# Fitting a nanobody to a fungal BolA-like protein

The chemical problem at this site is how to cover small nonpolar patches that lie among many charged side chains. On the BolA-like protein from Pezizomycotina, a stretch of strand sits beside helices rich in glutamate and lysine, and a binder that displaces water there has to offer something in return. The binder here is a nanobody (VHH). All the structures and binding outcomes below come from computation, and none has been measured.

Target sequence: MSASSGVTPESLKALLEEKVGAVHVEIADLSGGCGQMFEAVIVSQQFEKKTTLARHRLVNAALKEQIAAIHAWTPKCHTPEEWEKKKAQA

Starting nanobody: QVQLQESGGGLVQPGGSLRLSCAASGSISSLDSMGWYRQDPGKGRELVALIYRGGYKLYAGSVKGRFTISRDNAKNTVYLEMSSLKPEDTAVYYCNAWSSDVIGNSEDFWGQGTQVTVSS

In silico complex, binder last:
Amino acid sequence: MSASSGVTPESLKALLEEKVGAVHVEIADLSGGCGQMFEAVIVSQQFEKKTTLARHRLVNAALKEQIAAIHAWTPKCHTPEEWEKKKAQA
Amino acid sequence: QVQLQESGGGLVQPGGSLRLSCAASGSISSLDSMGWYRQDPGKGRELVALIYRGGYKLYAGSVKGRFTISRDNAKNTVYLEMSSLKPEDTAVYYCNAWSSDVIGNSEDFWGQGTQVTVSS
């Protein structure tokens, strides 16, 4: 069992809701439950009219301490409108 | 399990107004969003409006400024106030609820549909 980072999907979701205004969050722990590698879908109106880079900066600033404690962090940032269009194509 | 009951459809003249209601019951604490889709015969369902758990509202471009979605938490009911109705708004309107968990499992729940007809 690998050493745990102390970062969990639930803790990341709560912070994204609080600090980024996320209306929907999906978190995958890609490190087999060790909390070291996460991929995230983040849906927030705060991403409107922002480039991908600006969205990542917003998220990374909000999660600065958590990201520093893990090996990998891959956010996918959508506005609610983009997310609903993406769900419709699935 | 979530069950949805729509009401409020009917026949109205162009320029008129209607209010749709959708009452939710069952395991409703896990819902991320509720809202309305509409469908013409032989076509797919089109998003009309959604309201998310935190109160954020999303509208299709074709209805923005004319329709308003709202939620009464005490009654677990979502409303669609439709004004300035046009013949192209004619459709069956379906209530939708969507739930998900943190790892990405999700489920849609649908009502039975209510007919809205706009004609002179």
């Amino acid at each position: 069992m690998s050493a745990s980072s102390g970062v969990t999907p639930e803790s990341l979701k709560a912070l994204l809701e609080e600090k980024v205004g996320a209306v929907h969050v999906e978190i995958a722990d890609l490190s087999g439950g060790c909390g070291q590698m996460f991929e995230a879908v983040i849906v927030s109106q705060q991403f409107e009219k922002k480039t991908t880079l600006a969205r990542h900066r917003l998220v990374n600033a909000a999660l600065k301490e958590q990201i520093a404690a893990i090996h990998a962090w891959t956010p996918k940032c959508h506005t609610p409108e983009e997310w609903e269009k993406k769900k419709a194509q699935a | 399990q979530v069950q949805l009951q729509e009401s409020g459809g009917g026949l109205v003249q162009p320029g008129g107004s209607l209010r749709l209601s959708c009452a939710a019951s069952g395991s409703i604490s896990s819902l991320d969003s509720m809202g309305w889709y509409r469908q013409d015969p032989g076509k797919g369902r089109e998003l009309v409006a959604l309201i998310y758990r935190g109160g954020y509202k999303l509208y299709a471009g074709s209805v923005k400024g004319r329709f308003t979605i709202s939620r009464d938490n005490a009654k677990n009911t979502v409303y669609l106030e439709m004004s300035s109705l046009k013949p192209e708004d004619t459709a069956v309107y379906y209530c939708n609820a969507w739930s998900s968990d943190v790892i990405g499992n999700s489920e849609d729940f649908w009502g039975q549909g209510t007919q809205v007809t706009v004609s002179s």

Numbering runs sequentially along each chain, without an antibody scheme. Each mutant is made from, and compared with, the incumbent, meaning the best design so far.

## CDR2 against the target's helix

The first replacement, L50->Y in CDR2, makes the modelled interaction weaker. The original leucine rests against E84 on a target helix, whereas the tyrosine mutant cannot be placed with confidence. A larger, rigid ring may fit poorly in the space that leucine fills.

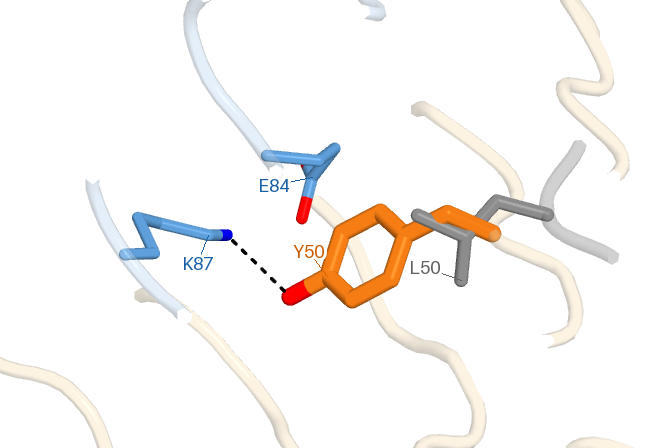
L50->Y beside target E84 and K87, with the old side chain gray, the new one orange and the target's residues blue. Only one of the repeated predictions is pictured each time, with dashes for its possible hydrogen bonds; the text goes by what most predictions agree on, which may be fewer bonds.

With Y52->S, also in CDR2, the modelled interaction gets much weaker. The tyrosine lies against target V23 and P80 and hydrogen-bonds to E84, linking the strand to the helix. No reliable binding arrangement emerges with serine, which keeps a hydroxyl but presumably has neither the reach nor the surface to do this job.

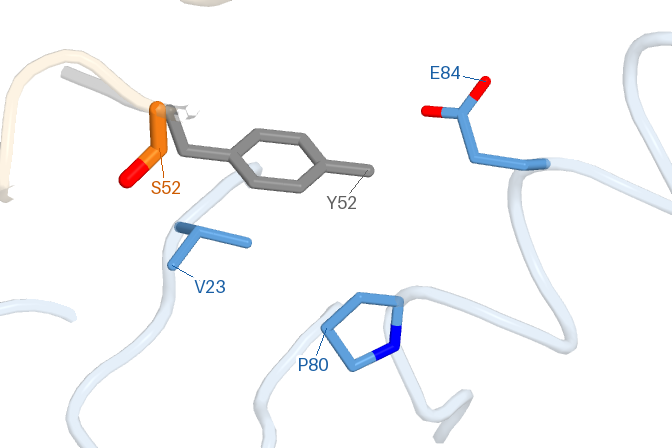
Y52->S laid onto the earlier design's pose, with target V23, P80 and E84.

## CDR3 along the strand

S100->V in CDR3 also weakens the modelled interaction greatly. Serine hydrogen-bonds to target H24, and with valine the nanobody's placement becomes uncertain. Valine both removes the hydroxyl and adds branched bulk near the backbone, so either change could be responsible.

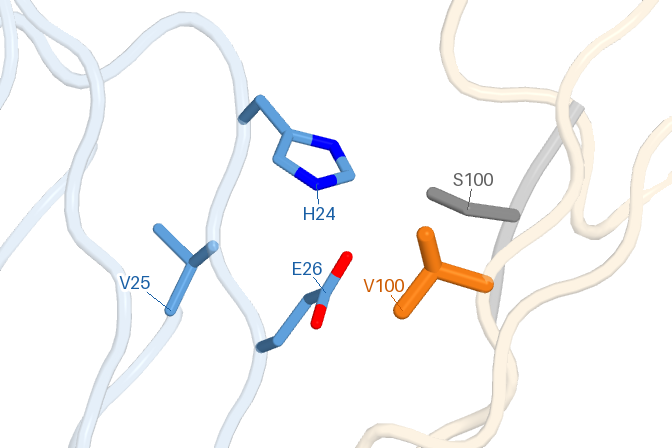
S100->V next to target H24, V25 and E26.

Further along the loop, G104->Q gives a far weaker modelled interaction. Glycine only grazes target E26, yet the mutant has no dependable pose. So slight a contact explains little, but the loop may rely on glycine's compactness or backbone freedom.

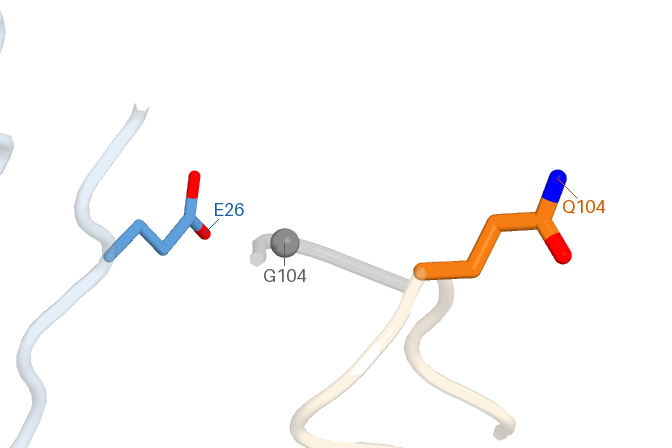
G104->Q laid onto the earlier design's pose, near target E26.

The modelled interaction weakens sharply with V102->Y. This CDR3 valine nestles against target P9, K13 and I27, and its backbone hydrogen-bonds to the backbone of I27. The tyrosine mutant finds no convincing fit. A likely reading is that valine suits a shallow hollow between helix and strand, where a large ring would hold the two backbones apart.

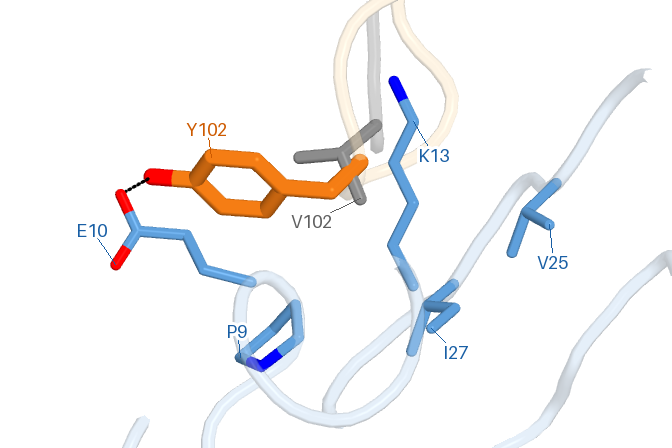
V102->Y among target P9, E10, K13, V25 and I27.

## CDR2 and CDR1 at the rim

G54->T in CDR2 makes the modelled interaction stronger, and this mutant replaces the starting design as the incumbent. Glycine has no persistent contact with the target, while threonine sits against V23. Binder L58 also picks up a contact with target P80. Threonine's methyl group plausibly extends the nonpolar coverage of V23, while its hydroxyl can tolerate a partly exposed position.

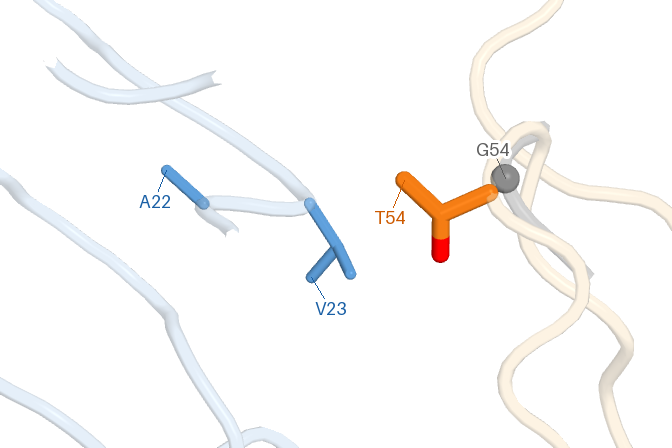
G54->T beside target A22 and V23.

Adding D32->S in CDR1 strengthens the modelled interaction again, so it is carried forward with T54. The aspartate hydrogen-bonds to target H24 in the starting design but only brushes it once T54 is present, and serine is just as loosely engaged. Elsewhere, binder Y56 gains contact with target V23, and binder S100 loses its hydrogen bond to H24, which is evidently dispensable. Removing a negative charge near a glutamate-rich surface may contribute to the gain.

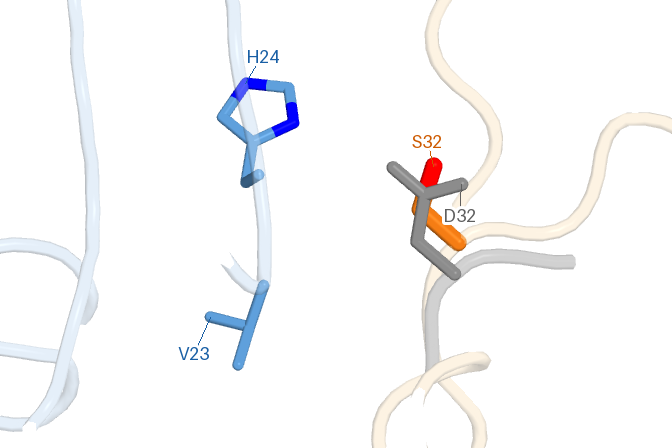
D32->S near target V23 and H24.

Next door, S33->T leaves the modelled interaction weaker. Neither residue makes a lasting contact with the target, but binder L58 loses its contact with target P80. The effect seems indirect, perhaps because the added methyl nudges the neighbouring loops.

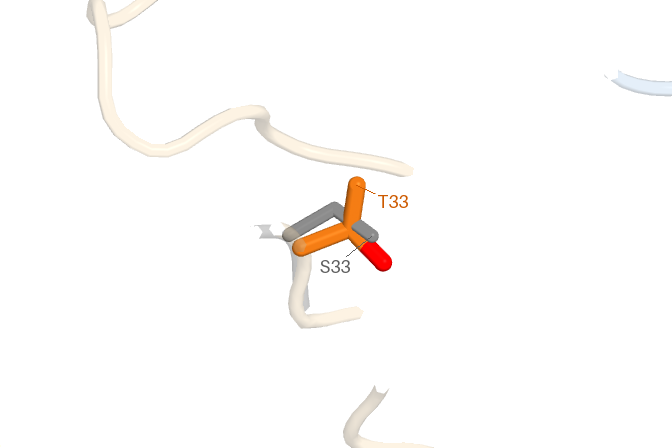
S33->T, with no target residue close enough to be drawn.

## The loops around target V23 to E26

S100->I produces a much weaker modelled interaction. In the incumbent, this CDR3 serine only skims target H24 and E26, and isoleucine leaves the complex without a trustworthy pose. Because the hydrogen bond to H24 is already gone, its loss cannot be the cause. Limited room or poor tolerance of a nonpolar group would account for both isoleucine and valine.

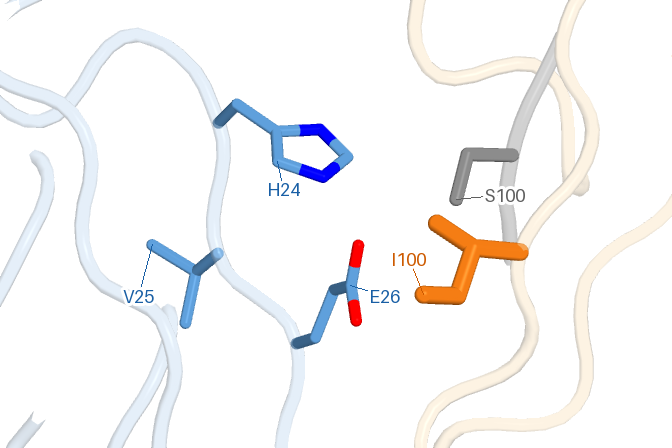
S100->I next to target H24, V25 and E26.

The modelled interaction grows stronger with L31->F in CDR1, which joins S32 and T54 in the incumbent. Neither leucine nor phenylalanine touches the target consistently, so the contacts do not explain the gain. The ring might help settle the loop's shape, but that is conjecture.

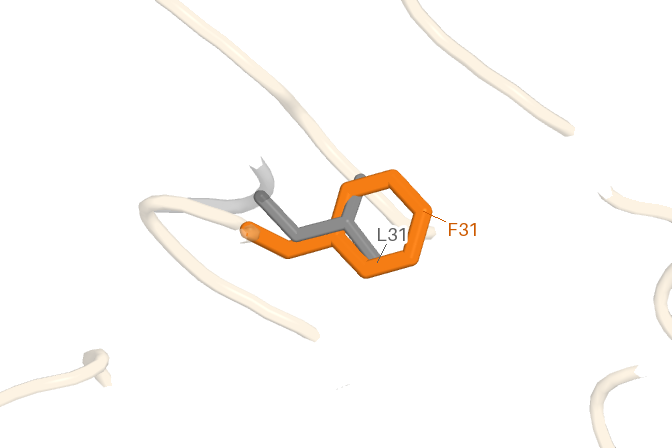
L31->F, with no target residue near enough to appear.

Back in CDR2, Y52->Q makes the modelled interaction far weaker. Tyrosine's contacts with target V23, P80 and E84 give way to an uncertain placement. Glutamine can form hydrogen bonds and reaches further than serine, which suggests that a longer polar side chain is still no substitute for the ring.

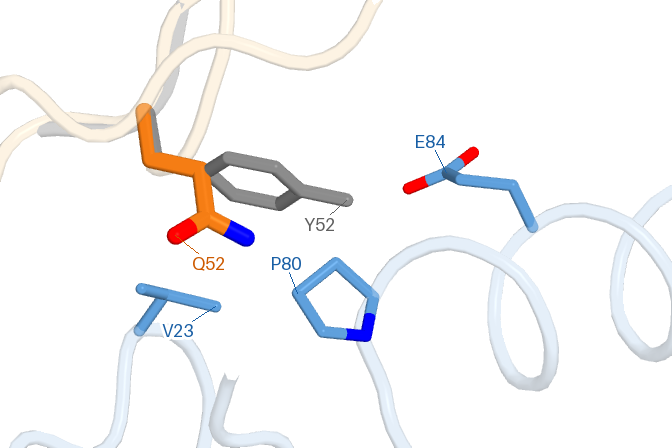
Y52->Q laid onto the earlier design's pose, with target V23, P80 and E84.

A large weakening of the modelled interaction also follows Y52->H. Histidine is aromatic, yet it yields no reliable pose either. Being smaller and more polar, it probably cannot cover target V23 and P80 while also reaching E84 as tyrosine does.

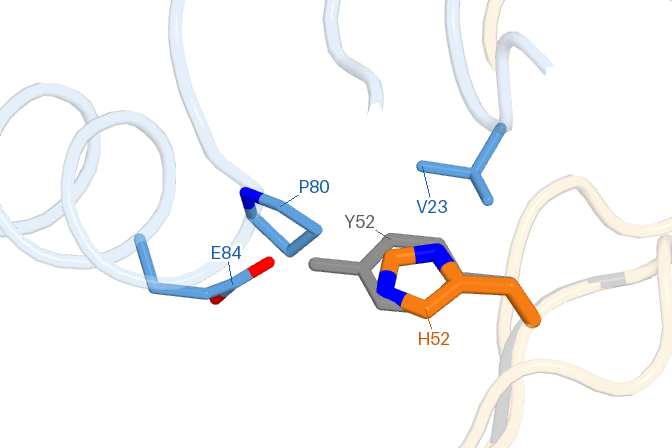
Y52->H beside target V23, P80 and E84.

With G104->N in CDR3, the modelled interaction gets weaker. Asparagine, like glycine, hardly meets target E26, but the loop's other contacts shift. Binder S100 and I103 now lean on E26, and S100 hydrogen-bonds to it. Meanwhile binder V102 loses target P9 and K13, along with its backbone bond to I27. This looks like a poor trade, and together with the glutamine mutant it suggests that glycine lets the loop keep V102 seated.

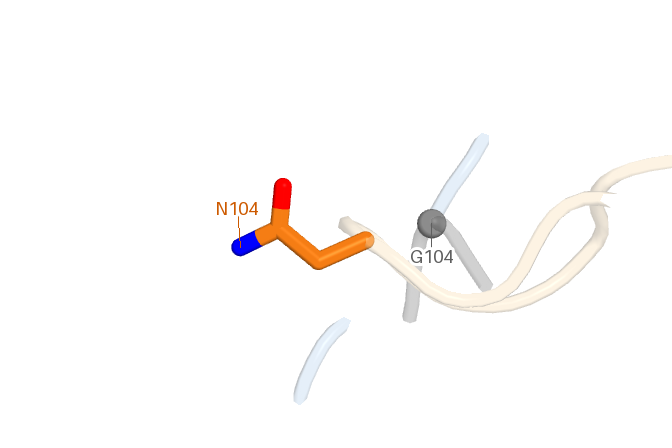
G104->N with the old binder laid onto the new pose and no target residue close enough to be drawn.

## The base of CDR1 and the charged flanks

M34->I leaves the modelled interaction essentially unchanged, and the incumbent keeps its methionine. Neither side chain has a steady contact with the target. This CDR1 position usually points into a nanobody's core, where one hydrophobic residue may stand in for another.

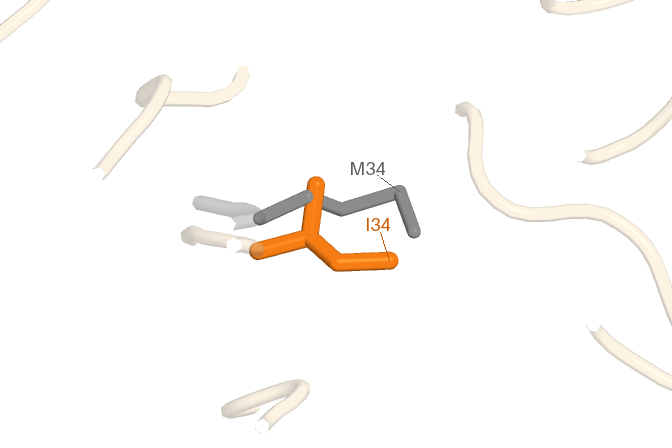
M34->I, with no target residue near enough to be shown.

L58->R in CDR2 weakens the modelled interaction by a wide margin. Leucine lies across target P80, E81 and E84, and the arginine mutant cannot be positioned reliably. Although the glutamates seem to invite a positive charge, they also have nonpolar stems. Compact packing against those stems and the proline may be worth more than an exposed ion pair.

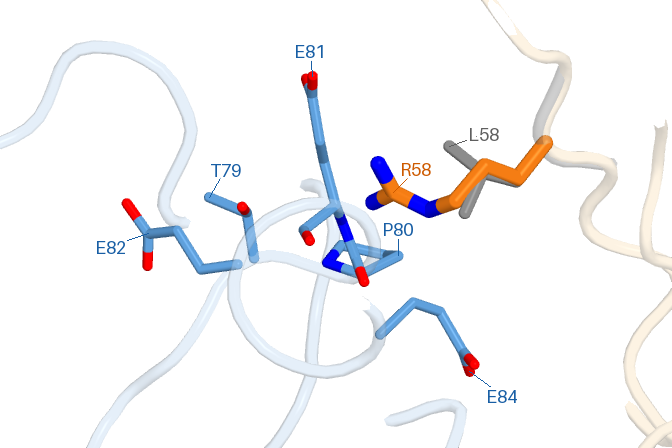
L58->R laid onto the earlier design's pose, with target T79, P80, E81, E82 and E84.

For S100->D in CDR3, the modelled interaction is much weaker. Where serine lightly touches target H24 and E26, aspartate forms a salt bridge with K13, and binder Y52 gains contact with H24. However, binder W98 loses H24, and binder V102 loses its packing against K13 and I27. The ion pair apparently comes at the cost of the loop's fit. All the replacements tried here are larger than serine, consistent with a need for a small, neutral residue.

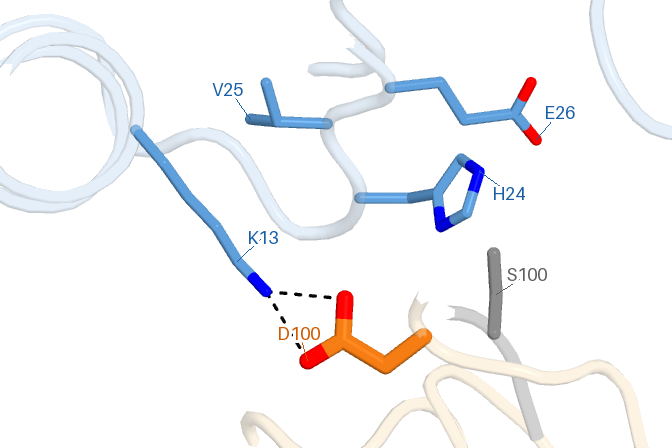
S100->D with target K13, H24, V25 and E26.

## The interface as a whole

The best design overall is L31->F/D32->S/G54->T. Its modelled interaction is much stronger than that of the starting nanobody, and its interface is predicted with confidence.

Final nanobody: QVQLQESGGGLVQPGGSLRLSCAASGSISSFSSMGWYRQDPGKGRELVALIYRTGYKLYAGSVKGRFTISRDNAKNTVYLEMSSLKPEDTAVYYCNAWSSDVIGNSEDFWGQGTQVTVSS

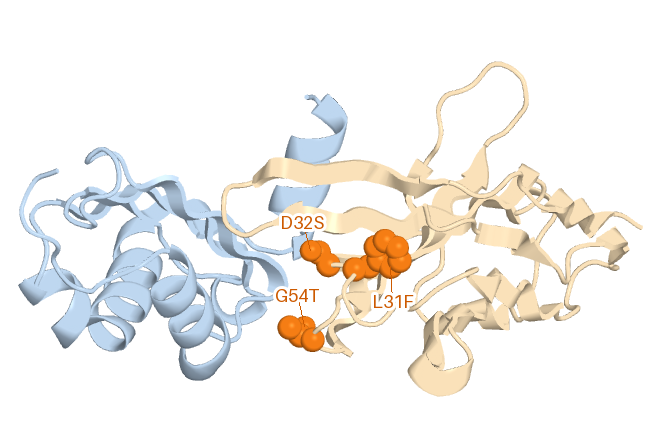
The whole final complex, with the target pale blue, the binder pale orange and the side chains that differ from the start as orange spheres.

The predictions favor a binder whose CDR2 covers target V23, P80 and E84. That calls for tyrosine at 52, for both its ring and its hydroxyl, leucines at 50 and 58, and threonine in preference to glycine at 54. In CDR3, they favor a compact valine at 102, paired backbone to backbone with target I27 and supported by a small serine at 100 and glycine at 104. CDR1 does better with F31 and S32, apparently indirectly, and with serine kept at 33.

Other binder residues contribute contacts but are never varied, so their preferences are unknown. Framework L47 rests on target E84, Y56 covers V23, Q45 and P80 and hydrogen-bonds to E48, and W98 lies against H24 and K87. Binder R53 pairs with target E17, although it also sits near the like charge of K13.

The predictions argue against adding bulk at binder positions 50, 100, 102 or 104, giving up the tyrosine at 52, or putting a charge at 58 or 100 simply because an opposite charge lies nearby.